Nanobody substitutions against a Furfurilactobacillus protein

The target is an IrrE N-terminal-like domain-containing protein from Furfurilactobacillus.

Target sequence: MEASSMDDLLTELFEFAFEHGIAVTTTHVLSKDTPSVSRPSKNAIIVNMNWHTKKEIPMQFAHEIGHVLNEDKGTLYYCSTASHNSIEYGASKTGIKVLVSLYFQNVSPDEANSNTFVKQLAIPSYMEPYTEDCIREFYQK

Starting nanobody, numbered sequentially along the chain: EVQLVESGGGLVQTGDSLRLSCAASGSTSGILTSAWFRQAPGKQRELVARVRSSGTLYYADFAKVRFTISRDTAKQTVYLQMSSLRPEDTAVYYCAVLTRSGSYWGQGTQVTVSS

All effects on binding are estimated from computed structures, and none has been tested in an experiment.

1. Q: What does V97P+L98Q+R100W do to the starting design? A: It ranks far worse, and no reliable binding pose emerges. In the binder's third variable loop, CDR3, L98 originally rests against target F14, E15 and F18, while the R100 backbone hydrogen-bonds to target T26. Glutamine may suit that aromatic patch poorly, or proline may distort the backbone, but their effects cannot be separated from the tryptophan's.

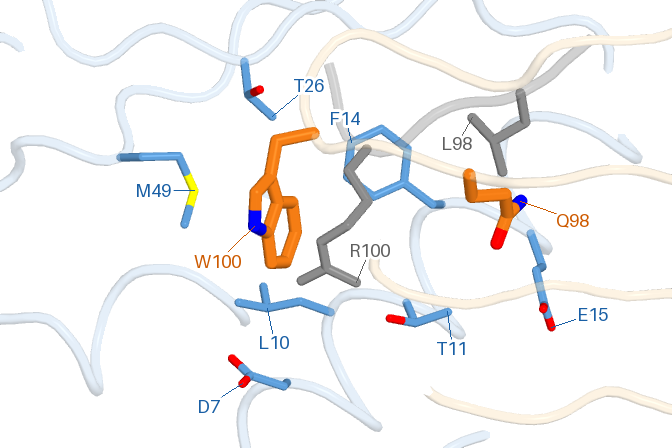
Binder R100W and L98Q near target F14, E15 and T26, with old side chains gray, new ones orange and target residues blue. These views use one predicted model apiece and draw its polar contacts as dashes; some don't hold up in repeat predictions, and the text doesn't count them.

2. Q: How does L32S+S101N+S103I fare? A: Predicted affinity is far lower, with no convincing placement on the target. Binder L32 in CDR1 only grazes target E15, but S101 and S103 pair backbone to backbone with T26 and V24 on a target strand. Such bonds need a close approach, which a branched isoleucine at 103 might obstruct.

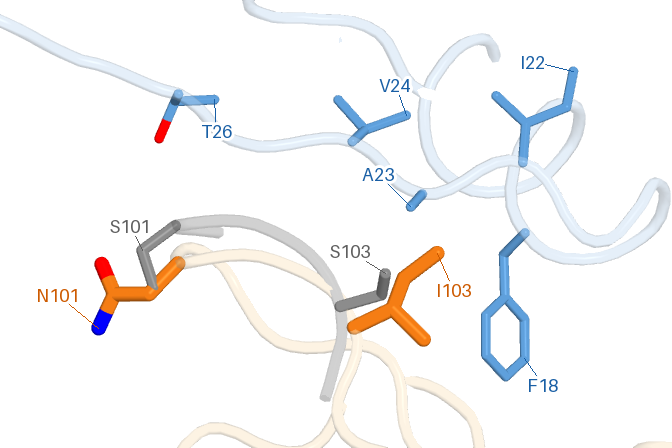
Binder S103I and S101N beside target F18, V24 and T26.

3. Q: What comes of L32F+A35V+G102P? A: This variant ranks worse. Binder F32 reaches target T11 and F14, and V35 keeps alanine's contact with target F18, while P102 loses glycine's light touch on the strand. The pose shifts, separating binder T33 from target F18 and costing binder F37 and R45 their contacts with target G21. Those losses may outweigh the added packing.

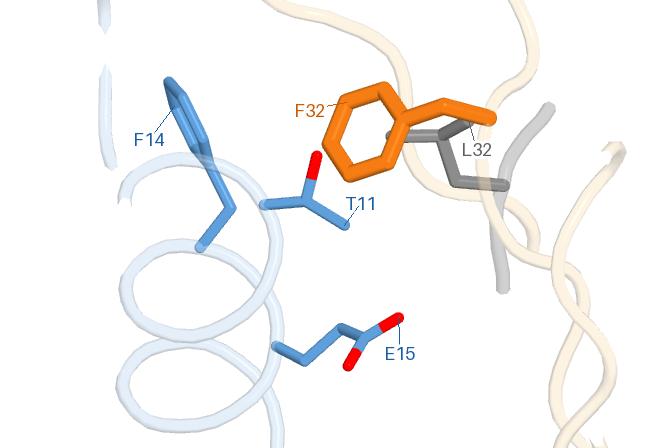
Binder L32F with target T11, F14 and E15.

4. Q: Where does V97T+S101A+S103F land? A: It ranks far worse than the starting design and has no dependable pose. Binder S103 normally sits against target F18 while pairing with target V24, so a phenyl ring may be too large there. The substitutions at S101, which bonds to target T26, and at the peripheral V97 could also contribute.

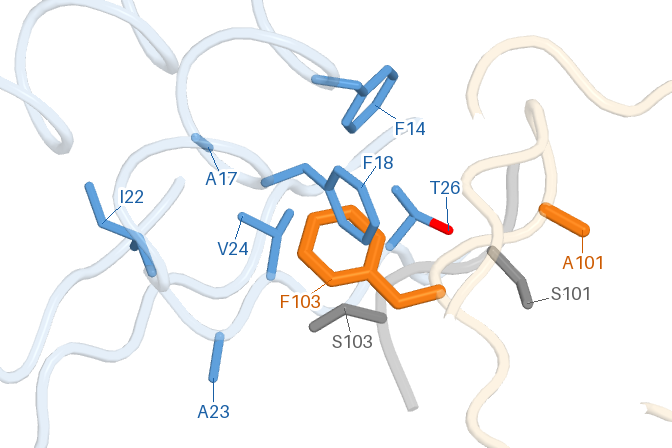
Binder S103F and S101A near target F14, F18, V24 and T26.

5. Q: What is the effect of T33I+R52D+S103D? A: Predicted affinity is much lower, and the binder's position becomes uncertain. Beforehand, binder T33 hydrogen-bonds to target E15, and R52 in CDR2 forms salt bridges with target E15 and E19. Isoleucine lacks threonine's hydroxyl, and the aspartates bring negative charge toward an acidic helix, making repulsion a plausible factor.

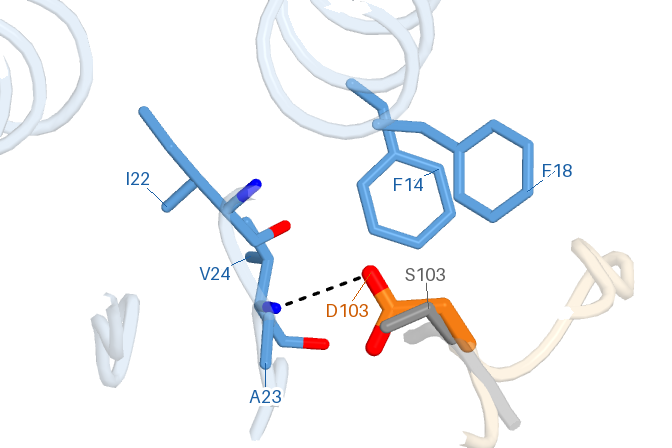
Binder S103D among target F18, I22, A23 and V24.

6. Q: How does T33L+R50Y+L98V compare? A: It ranks far worse, yielding no trustworthy complex. The original residues all face the target helix: binder T33 and L98 meet target E15 and F18, and binder R50 in CDR2 forms a salt bridge with target E19. The new shapes may fit that surface badly, though no single substitution can be blamed.

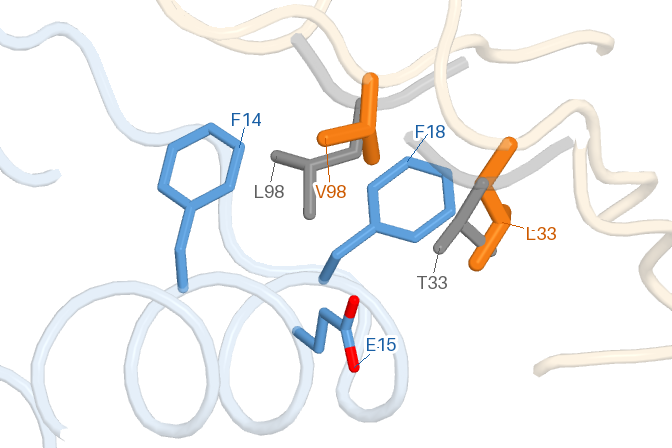
Binder L98V and T33L beside target F14, E15 and F18.

7. Q: What happens with A35V+L98D+G102M? A: Predicted affinity is far lower, without a settled pose. Aspartate puts a negative charge where binder L98 meets target F14, E15 and F18, and methionine adds bulk where G102 skims the target strand. Either seems a likelier cause than A35V, which still permits a pose in variant 3.

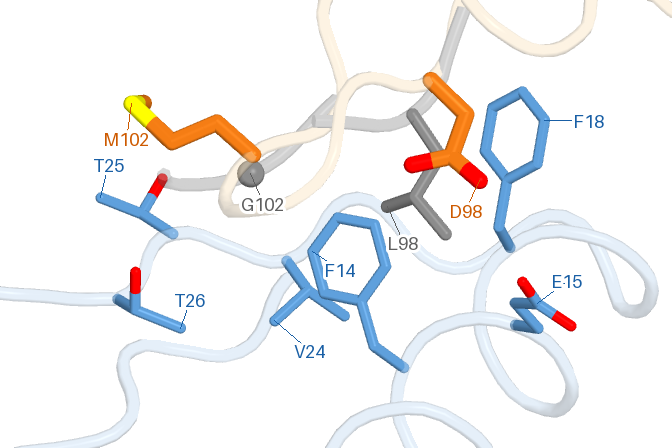
Binder L98D and G102M near target F14, E15, F18 and T25.

8. Q: And T33S+R50G+L98G? A: The ranking is about the same, so the starting design stays. Binder S33 retains packing with target F18 but loses the bond to target E15, G50 gives up the salt bridge to target E19, and G98 only brushes target F18. Some other contacts go too, but binder L32 now lies against target T11 and E15, and binder Y58 against target E19, perhaps compensating. Neither R50 nor L98 appears indispensable, so earlier losses may owe more to what is introduced than to what is removed.

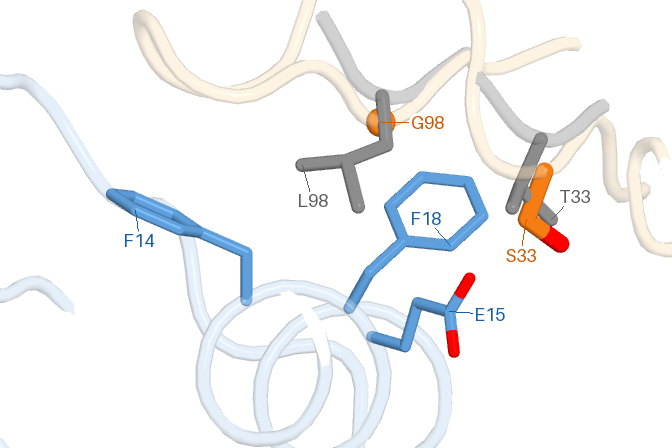
Binder L98G and T33S with target F14, E15 and F18.

9. Q: What does L32K+R52S+R100K do? A: Predicted affinity is higher, and this becomes the best design so far, with all three substitutions carried forward. Binder S52 loses the salt bridges to target E15 and E19, K32 has no stable partner, and K100 loses the backbone bond to target T26 and merely grazes target F14. In the binder's framework, R45 gains packing with target G21 and W105 with target A23. With other contacts to the helix also lost, these changes do not readily explain the gain.

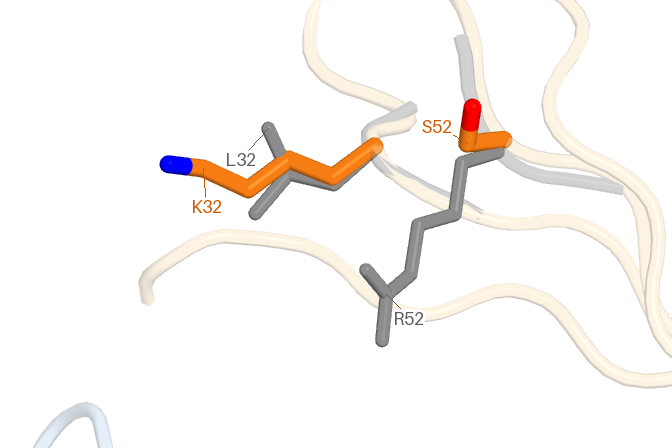
Binder R52S and L32K, with the old binder laid onto the new pose and no target residue close enough to draw.

10. Q: On this new background, how does R50N+A96Y+G102L fare? A: It ranks far worse, and no reliable pose is found. Binder A96 in CDR3 touches target F18 with just a methyl group, so tyrosine may overcrowd the site. Leucine could likewise crowd the approach to target V24, while asparagine cannot reproduce the salt bridge from binder R50 to target E19.

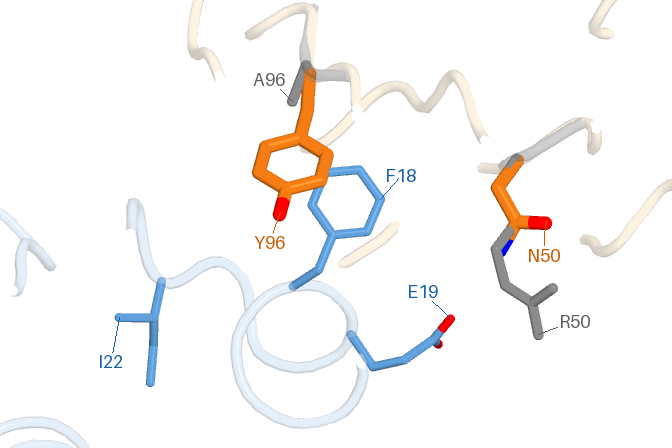
Binder A96Y and R50N laid onto the earlier design's pose, near target F18, E19 and I22.

11. Q: What follows from R50N+L98R+K100R? A: Predicted affinity is much lower, with no clear docking arrangement. Arginine at binder position 98 might seem a match for target E15, but it must also fit a long, charged side chain beside target F14 and F18. That, or R50N opposite target E19, is more suspect than K100R, which restores the starting residue.

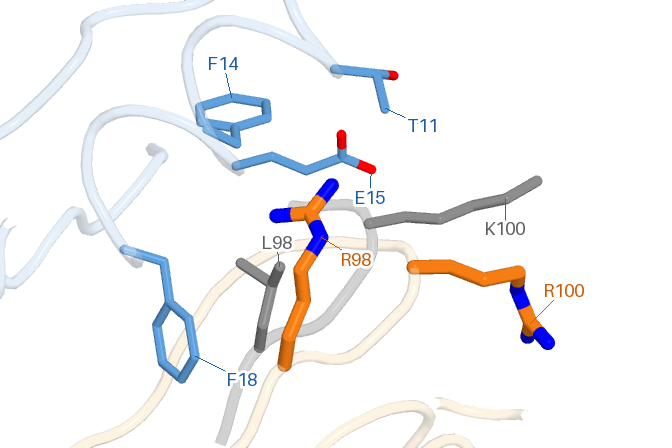
Binder L98R and K100R overlaid on the earlier design's pose, beside target T11, F14, E15 and F18.

12. Q: How does L57I+T99V+S101Y compare? A: It ranks better, and all three substitutions are kept in the new best design so far. Binder Y101 preserves the backbone bond to target T26, lies against target D7 and F14, and hydrogen-bonds to D7. Binder K100 also gains a salt bridge with target D7. Binder positions 57 and 99 make no lasting contact before or after, so tyrosine's combination of ring and hydroxyl is the likeliest explanation, though it is not tested alone.

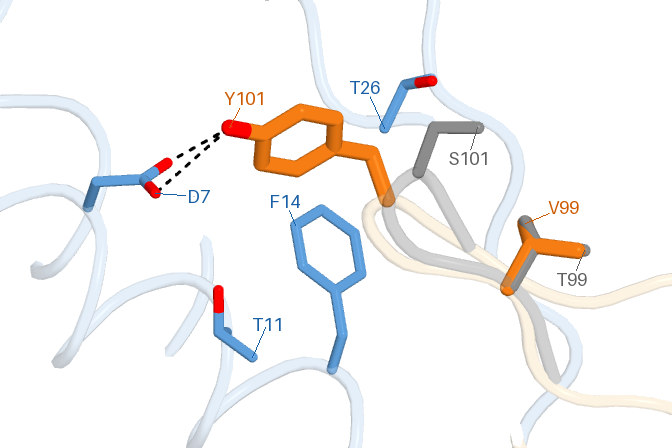
Binder S101Y and T99V with target D7, T11, F14 and T26.

13. Q: What about S54D+K100R+S103N? A: Predicted affinity is essentially unchanged, and the substitutions are not kept. Binder R100 maintains the salt bridge to target D7, and D54 makes no stable contact. Binder N103 retains serine's contacts, adding packing with target A23 and V24 and a bond to the target I22 backbone. Possibly offsetting this, binder R45 loses its bond to target G21, and Y101 its packing with target D7.

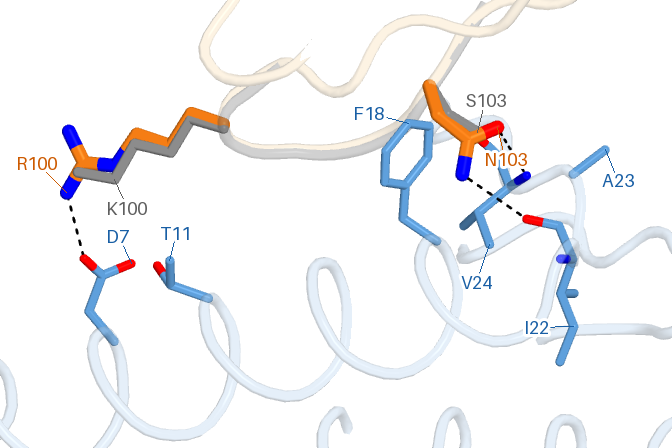
Binder S103N and K100R near target D7, F18, I22 and V24.

14. Q: Where does V97F+Y101G+S103F land? A: It ranks far worse than the best design so far and cannot be placed with confidence. Glycine removes the binder ring that reaches target D7 and F14, while V97F enlarges a residue that hardly meets target F18. As in variant 4, S103F accompanies a large loss, consistent with crowding beside target F18 and V24.

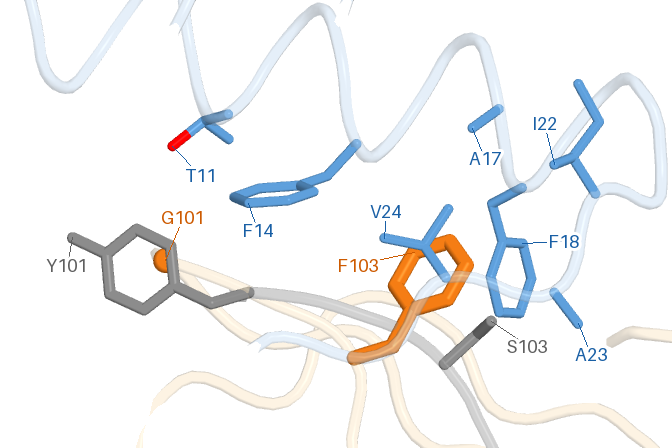
Binder S103F and Y101G among target T11, F14, F18 and V24.

15. Q: What is the effect of R50W+L98F+G102H? A: Predicted affinity is far lower, and no convincing complex forms in the model. Rings replace binder R50 opposite target E19, L98 against target E15 and F18, and G102 near target F14 and V24. Since glycines at 50 and 98 are tolerated in variant 8, excess bulk is a better guess than lost contacts alone.

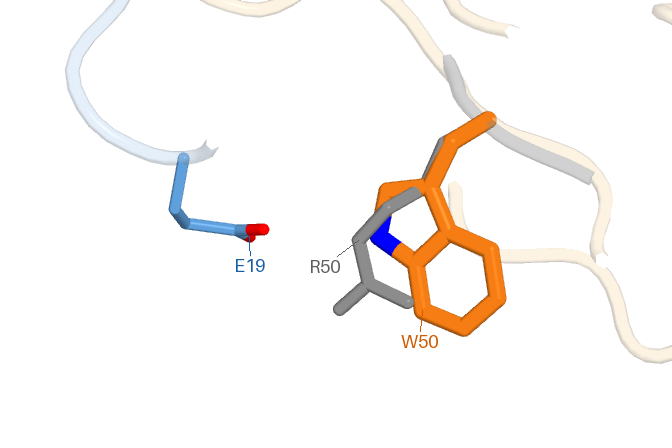
Binder R50W laid onto the earlier design's pose, next to target E19.

16. Q: How does R50Y+L98Y+Y101S do? A: The variant ranks far worse, with its pose unresolved. Returning binder position 101 to serine removes the ring that contacts target D7 and F14, but earlier designs dock with serine there. Suspicion therefore falls more on the new tyrosines, which may crowd the target helix around E15, F18 and E19.

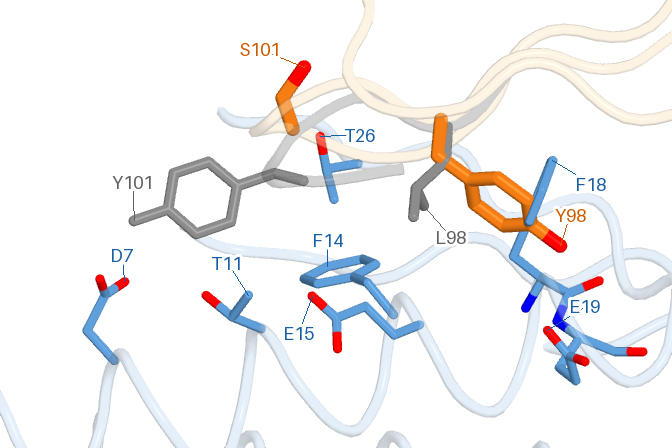
Binder Y101S and L98Y overlaid on the earlier design's pose, near target D7, F14, E15 and F18.

17. Q: What comes of A35T+V97Y+Y101N? A: Predicted affinity is much lower, although a pose survives. Binder T35 still meets target F18, and Y97, like valine, only brushes it. Binder N101 touches target F14 and hydrogen-bonds to target T11, but loses tyrosine's links to target D7 and T26. The salt bridge from binder K100 to target D7 disappears too, as does some packing by T33 and R50. Losing the hold on D7 may account for part of the drop.

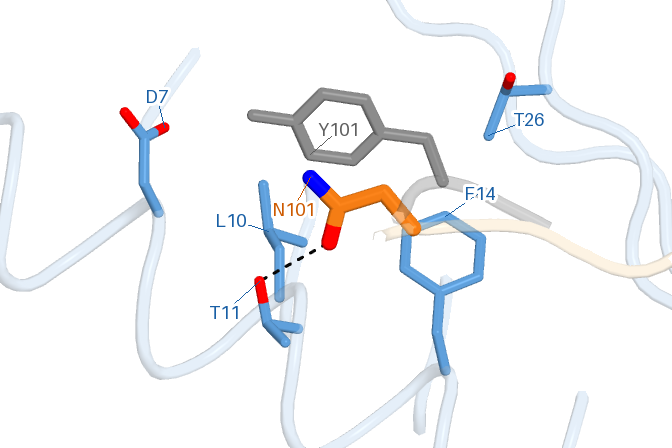
Binder Y101N with target D7, T11, F14 and T26.

The best design overall is variant 12, which carries L32K+R52S+L57I+T99V+R100K+S101Y. It ranks far better than the starting design, and its interface is predicted with confidence.

Final sequence: EVQLVESGGGLVQTGDSLRLSCAASGSTSGIKTSAWFRQAPGKQRELVARVSSSGTIYYADFAKVRFTISRDTAKQTVYLQMSSLRPEDTAVYYCAVLVKYGSYWGQGTQVTVSS

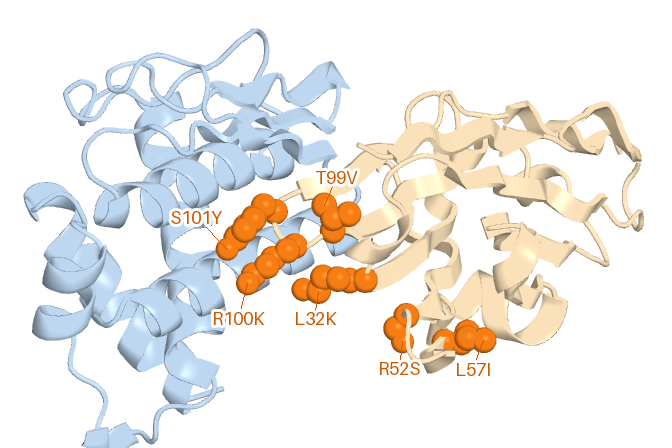
The whole final complex, with the target pale blue, the binder pale orange and side chains that differ from the start as orange spheres.

The predictions favor a binder that surrounds target F18 with small side chains at 33, 35, 96 and 103 and the hydrophobic F37 and L98. Binder position 103 also pairs its backbone with target V24 and suits a compact, neutral, polar residue, either serine or asparagine. The framework shares the work: binder F37, R45 and W105 gather around target G21, and Q44 hydrogen-bonds to target E71.

Toward target D7, the favored combination is lysine or arginine at binder position 100 and tyrosine at 101, which also reaches target F14 and keeps a backbone bond to target T26. Positive charges match the rest of the acidic helix: binder R50 pairs with target E19 and, in the final model, K32 with target E15, a contact absent when that lysine first appears. Not every salt bridge is needed, since the design improves while losing those of binder R52.

The predictions disfavor variants with aromatic rings at binder positions 50, 96, 97 or 98, charge at 98, replacements for G102, or a bulky hydrophobic or acidic residue at 103. Because each substitution is tried alongside others, these are patterns across combinations and do not establish the effect of any one residue.